Student: The target is RelE, the toxin of a bacterial addiction module. Its sequence is: MTIKVDKSVHEFVQSLEKPTISKVSRLIDLLEKFGHQLSMPYSKKLSSQLFELRIRGSQEVRIFYTFHQDQAILFHCFIKKTQKTPKRELETTLVKLNNLTTA

The starting design, an 83-residue minibinder, is: DSAWRRYRRRVARRLYRLYRRGDYDGVRRYAARVIREVRGLIDSASDDARYLYRAMIVDIYEDLRDGFIEDAIEILLALLKKL

Backbone model:
């Protein structure tokens, strides 16, 4: 599976702590290898078009992605500071997803 | 497989008992024992499955090392469910 990392996701990941960057890299390698078959604990399907990579540890990171034109596109991410995804992050994710699927 | 399901439940009960009483070194030791006990299943898996299982083991040990004990337990139990 070809992985496309949006510029904003790439820059965000570079700002993370070194151990967290290593976990993100490992998860991206798993996504490249397993594609649609990647599942919990590493990936959660949120809808037919929306998936999240789940990074645990000192920084709780979520990376949202979708499958488009035989690519996995990582298009939004944030550090989760509460148990629930903030409404603002979900709204941003849905806007970005819509722009990817209607373009 | 009922025997495998009973094993997984026994592992979960012991891990969470240790965790609830704060015995984190006990969790580390028992998790390592469980991984050793299932090594044959891991090694006999397909190349793709083995790649995933080894990545999960790396994550378990990293979380145990860094003090994220419950996260490590959750990954270990997910590994057993996949085996």
């Amino acid at each position: 599976m070809t992985i496309k990392v949006d510029k904003s996701v790439h820059e965000f990941v570079q700002s993370l702590e070194k151990p967290t960057i290593s976990k993100v890299s490992r998860l991206i390698d798993l996504l490249e290898k397993f594609g649609h078959q990647l599942s919990m604990p590493y990936s959660k399907k949120l809808s037919s078009q929306l998936f999240e990579l789940r990074i645990r540890g000192s920084q709780e990171v979520r990376i949202f992605y979708t499958f488009h034109q035989d690519q996995a596109i990582l298009f939004h991410c944030f550090i989760k500071k509460t148990q629930k995804t903030p409404k603002r992050e979900l709204e941003t994710t849905l806007v970005k997803l819509n722009n990817l699927t209607t373009a | 497989d009922s025997a495998w399901r009973r094993y997984r439940r026994r592992v979960a009960r012991r891990l969470y008992r240790l965790y609830r009483r704060g015995d984190y070194d006990g969790v580390r030791r028992y998790a390592a024992r469980v991984i050793r006990e299932v090594r044959g299943l891991i090694d006999s898996a397909s190349d793709d499955a083995r790649y995933l299982y080894r990545a999960m083991i790396v994550d378990i040990y990293e979380d145990l090392r860094d003090g994220f004990i419950e996260d490590a337990i959750e990954i270990l139990l997910a590994l057993l469910k996949k085996l």

Where does it sit?

Tutor: Its third and fourth helices meet a helical stretch of RelE, from Lys23 to Phe34, and loops around Tyr42 and Arg56. All structures and binding effects here are computed, not measured.

Student: In the first round, do D48A, D59N and E62V favour or disfavour binding?

Tutor: They strongly disfavour it, by prediction. They remove the charges pairing binder Asp48 with target Lys33, and binder Asp59 and Glu62 with target Arg26. Those salt bridges probably matter, but no reliable pose emerges, and the blame cannot be divided.

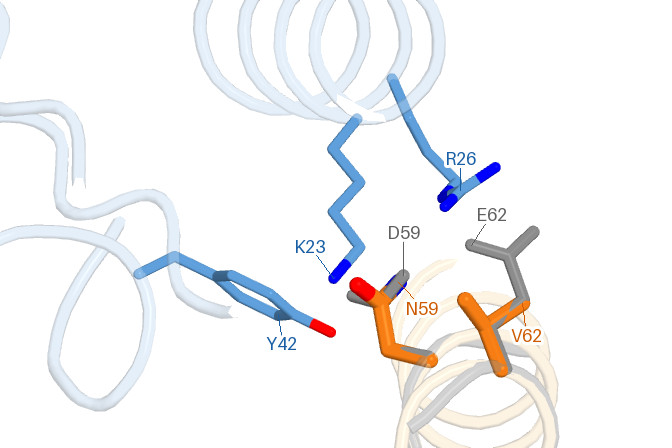
D59N and E62V overlaid on the earlier pose, with old side chains gray, new ones orange, and target Lys23, Arg26 and Tyr42 blue. In every panel, a dashed line is a polar contact in that particular model; the text goes by what most predictions agree on, which may be fewer bonds.

Student: Is L52V with M56R deleterious to binding?

Tutor: Yes, it is predicted to be. Binder Leu52 and Met56 together cover target Leu30, Phe34, Pro41 and Tyr42. Valine reaches less far and arginine brings charge to a largely nonpolar patch, though the variant's placement is uncertain.

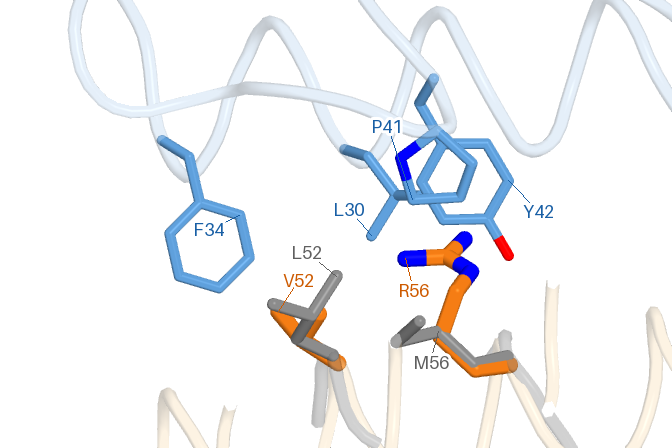
M56R and L52V overlaid on the earlier pose, with target Leu30, Phe34, Pro41 and Tyr42.

Student: Would Y51F, A55M and E74N be a gain or a loss?

Tutor: A predicted loss, with no dependable pose. Beforehand, binder Tyr51 and Ala55 rest on target Leu30, and binder Glu74 pairs with target Arg56. Crowding by methionine, the missing hydroxyl or the lost charge could each contribute.

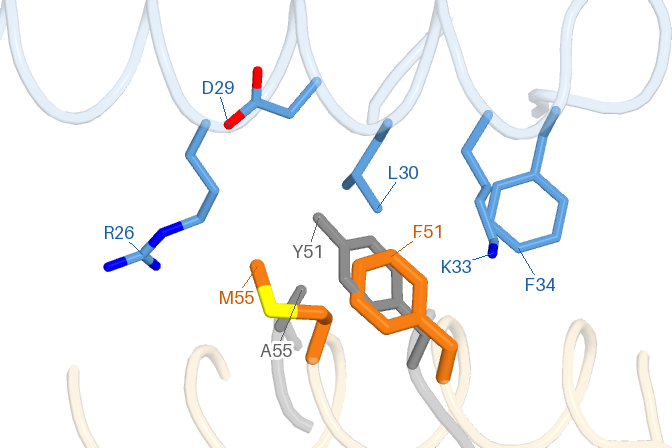
Y51F and A55M beside target Asp29, Leu30 and Lys33.

Student: What is your verdict on F68N: help, hindrance or neither?

Tutor: A predicted help, and it becomes the current lead. In the binder's loop, Phe68 lies against target Gly57 and Ser58; asparagine keeps only Gly57, and binder Asp71 stops packing against target Arg56. Asparagine may suit the loop's shape, but the contacts don't explain the gain.

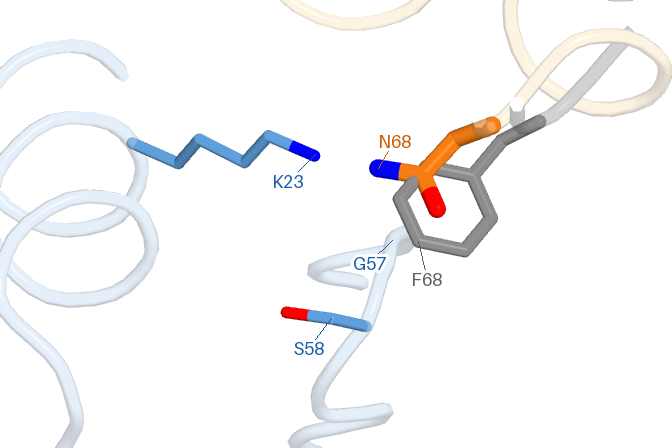
F68N beside target Lys23, Gly57 and Ser58.

Student: Would D48Y with E62W disrupt binding?

Tutor: Yes, predicted binding is badly disrupted. Aromatic rings replace the acids that pair with target Lys33 and Arg26, and the binder finds no clear placement. Bulk seems a poor substitute for these charges.

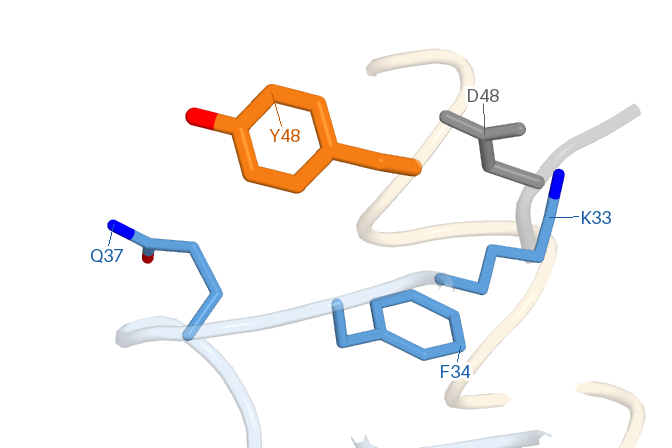
D48Y beside target Lys33, Phe34 and Gln37.

Student: Do D48V, L52I and D71Y favour or disfavour binding?

Tutor: They heavily disfavour modelled binding, leaving the pose unresolved. The acids facing target Lys33 and Arg56 go, and the leucine on target Leu30, Phe34 and Tyr42 becomes differently branched. No single cause is isolated.

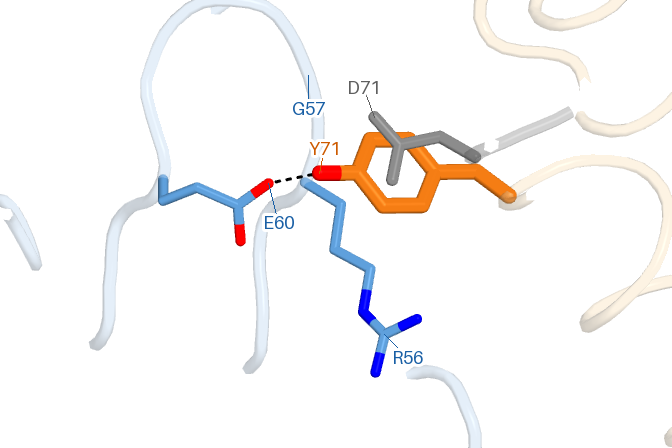
D71Y beside target Arg56, Gly57 and Glu60.

Student: Is E62D with D71I deleterious?

Tutor: No, it is predicted to be highly advantageous, and both edits join the current lead. Binder Asp62 keeps the salt bridge to target Arg26. Binder Ile71 trades a salt bridge to target Arg56 and a hydrogen bond to the Gly57 backbone for packing against both. It also removes a negative charge near target Glu60, which plausibly helps, although neither edit is tested alone.

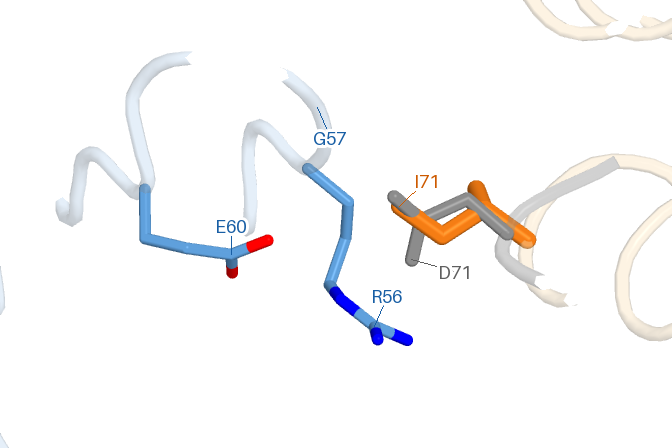
D71I beside target Arg56, Gly57 and Glu60.

Student: Would Y16W be a gain or a loss?

Tutor: Neither one, as computed, so it is not kept. This position on the binder's first helix makes no lasting contact with RelE, whichever ring it carries.

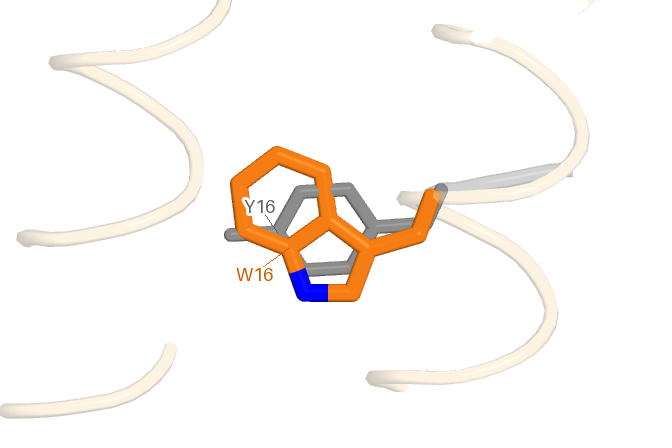
Y16W, with no target residue near enough to draw.

Student: Are L52Y and N68T a help, a hindrance or neither?

Tutor: A predicted hindrance. Binder Tyr52 keeps target Phe34 and Tyr42 but exchanges Leu30 for Leu38, while binder Thr68 still touches target Gly57. Binder Asp59 also stops packing against target Arg26. The larger ring may shift the helix, though threonine could share the blame.

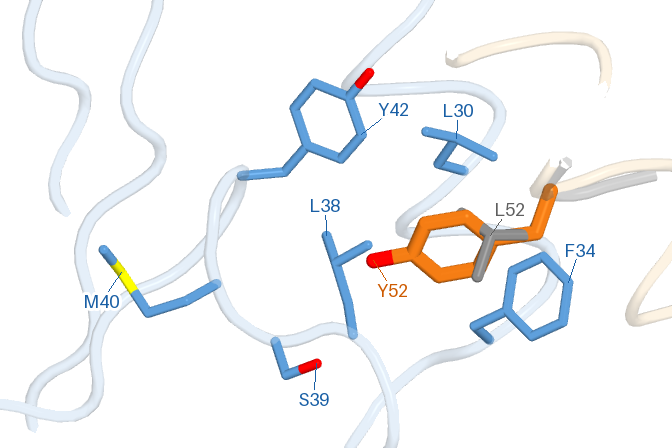
L52Y beside target Leu30, Phe34, Leu38 and Tyr42.

Student: Would Y51Q disrupt binding?

Tutor: Yes, severely, in the prediction. Binder Tyr51 lies across target Leu30 and Lys33, whereas glutamine reaches only Lys33, and binder Asp59 again loses its packing against target Arg26. This lone edit suggests that covering Leu30 with a broad ring matters.

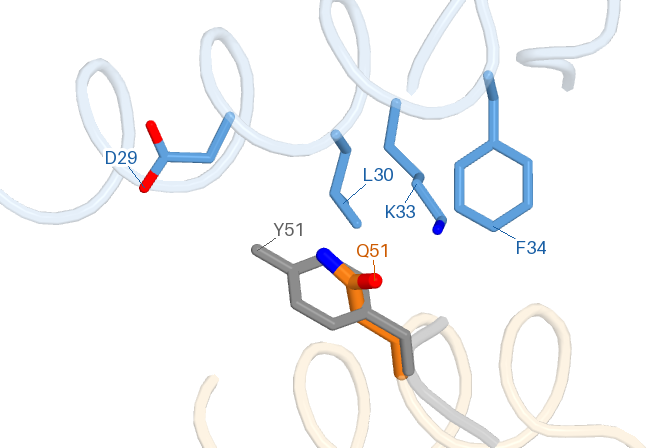
Y51Q beside target Asp29, Leu30, Lys33 and Phe34.

Student: Does D48W favour or disfavour binding?

Tutor: It disfavours predicted binding. Tryptophan still meets target Lys33 and Phe34 and adds Gln37, but gives up the salt bridge to Lys33. The extra surface apparently fails to compensate.

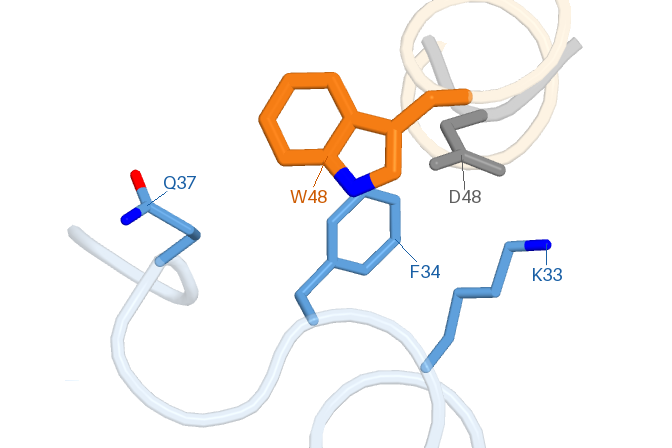
D48W beside target Lys33, Phe34 and Gln37.

Student: Are D48L, Y51R and D59N deleterious?

Tutor: Yes, the predicted harm is large, and no trustworthy pose remains. The charges pairing with target Lys33 and Arg26 disappear, and arginine replaces the ring over target Leu30. It may also repel Lys33.

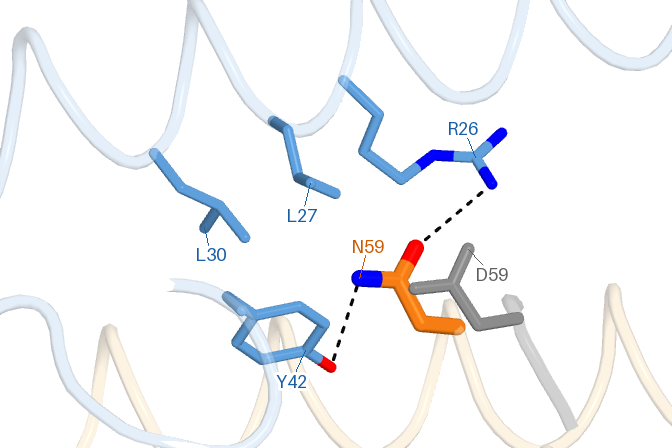
D59N beside target Arg26, Leu30 and Tyr42.

Student: Would D59W with I71Y be a gain or a loss?

Tutor: A large computed loss. Binder Asp59 pairs with target Arg26 and hydrogen-bonds to Tyr42, a double role tryptophan cannot fill. Tyrosine may also be too bulky where binder Ile71 meets target Arg56 and Gly57, but the new arrangement is uncertain.

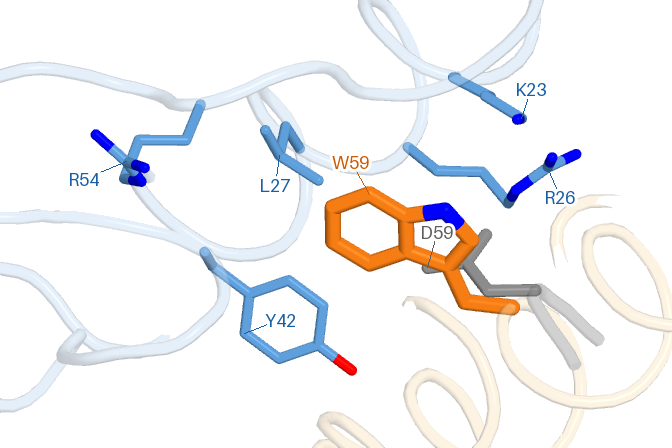
D59W beside target Lys23, Arg26 and Tyr42.

Student: And your verdict on D48F, L52W and V58Y?

Tutor: A major hindrance to modelled binding. Large rings replace the acid at target Lys33, the leucine between target Leu30, Phe34 and Tyr42, and the valine against target Arg26. Overcrowding is plausible, with no firm pose to confirm it.

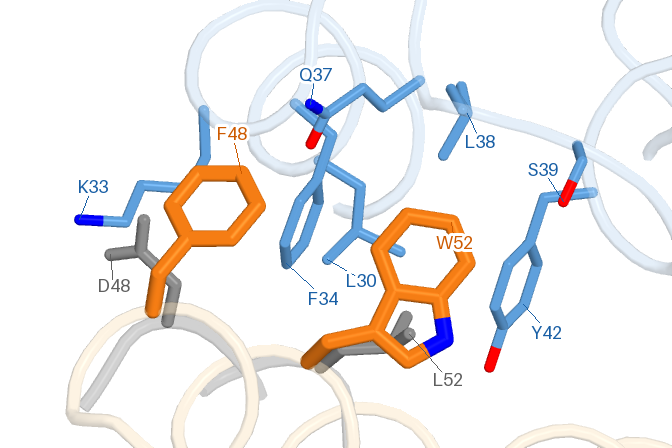
L52W and D48F beside target Leu30, Lys33, Phe34 and Tyr42.

Student: Would V58I, D62E and D63N disrupt binding?

Tutor: No, they enhance predicted binding, and all enter the current lead. Binder Glu62, now restored, still pairs with target Arg26, which binder Ile58 only grazes where valine packed. Binder Asn63 gives up a salt bridge to target Lys23 and merely brushes Lys23, Arg56 and Gly57. Binder Asp59 loses its packing against Arg26 too, so the contacts leave this gain unexplained.

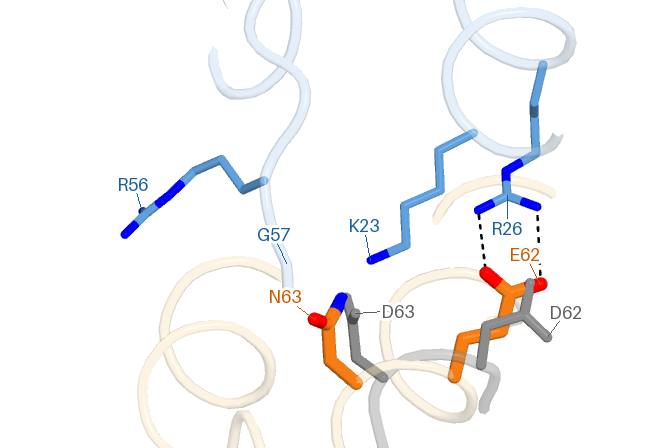
D63N and D62E beside target Lys23, Arg26, Arg56 and Gly57.

Student: Do D48K, N63S and A78Y favour or disfavour binding?

Tutor: They do neither, by prediction, so the current lead stands. Binder Lys48 stays on target Phe34 and replaces the salt bridge with hydrogen bonds to the Lys33 backbone and Gln37. Binder Tyr78 reaches target Met40 as well as Pro41. However, binder Ser63 has no stable contact, and binder Asp59 loses its salt bridge to target Arg26. These changes may cancel.

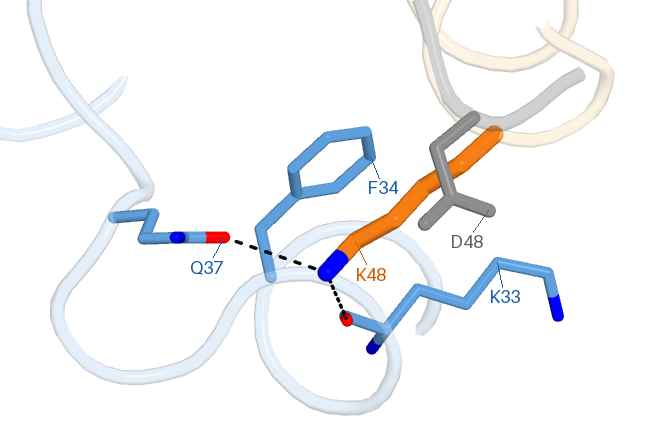
D48K beside target Lys33, Phe34 and Gln37.

Student: Are A55D, E74L and I75A deleterious?

Tutor: Yes, markedly so in the prediction, which yields no settled pose. Aspartate puts charge where binder Ala55 meets target Leu30, leucine cannot pair with target Arg56, and binder Ile75, which skims target Tyr42, shrinks. Burying an acid may be costly, but its share is unknown.

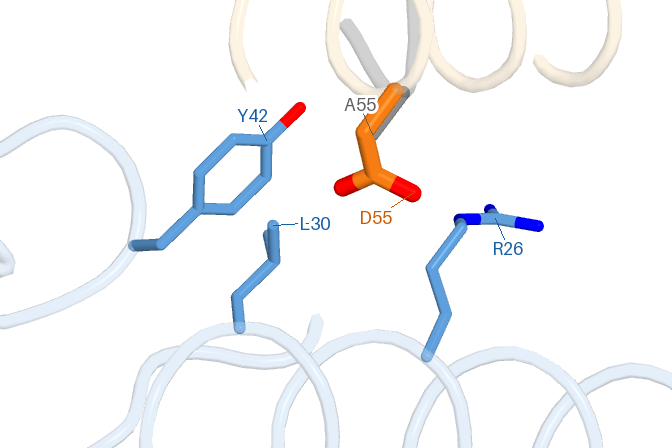
A55D overlaid on the earlier pose, with target Arg26, Leu30 and Tyr42.

Student: Which design comes out best overall?

Tutor: The one carrying V58I, D63N, F68N and D71I. It is predicted to bind far better than the start, with a confidently modelled interface. Its sequence is: DSAWRRYRRRVARRLYRLYRRGDYDGVRRYAARVIREVRGLIDSASDDARYLYRAMIIDIYENLRDGNIEIAIEILLALLKKL

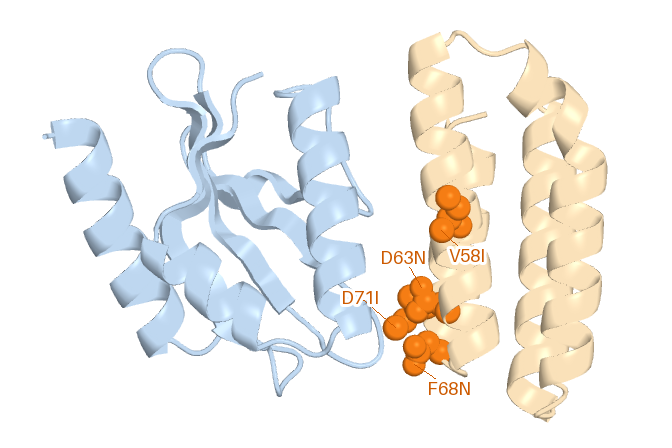
The final complex, with RelE pale blue, the binder pale orange, and side chains that differ from the start as orange spheres.

Student: So what does RelE want from a binder?

Tutor: The predictions favour a snug nonpolar centre: binder Tyr51, Leu52, Ala55 and Met56 over target Leu30, Phe34, Pro41 and Tyr42, with the clearest evidence for the ring at 51. Around it, they favour binder acids facing target bases: Asp48 at Lys33, Asp59 and either acid at 62 at Arg26, and Glu74 at Arg56.

Not every salt bridge appears necessary. The preferred binder has isoleucine at 71, near target Glu60, and asparagine at 63, though both arrive alongside other edits. Asparagine at loop position 68 helps on its own.

The predictions discourage large rings at binder positions 48 and 52, charge in the nonpolar centre, and removing the acids that face target Arg26, although much of that evidence comes from combined edits.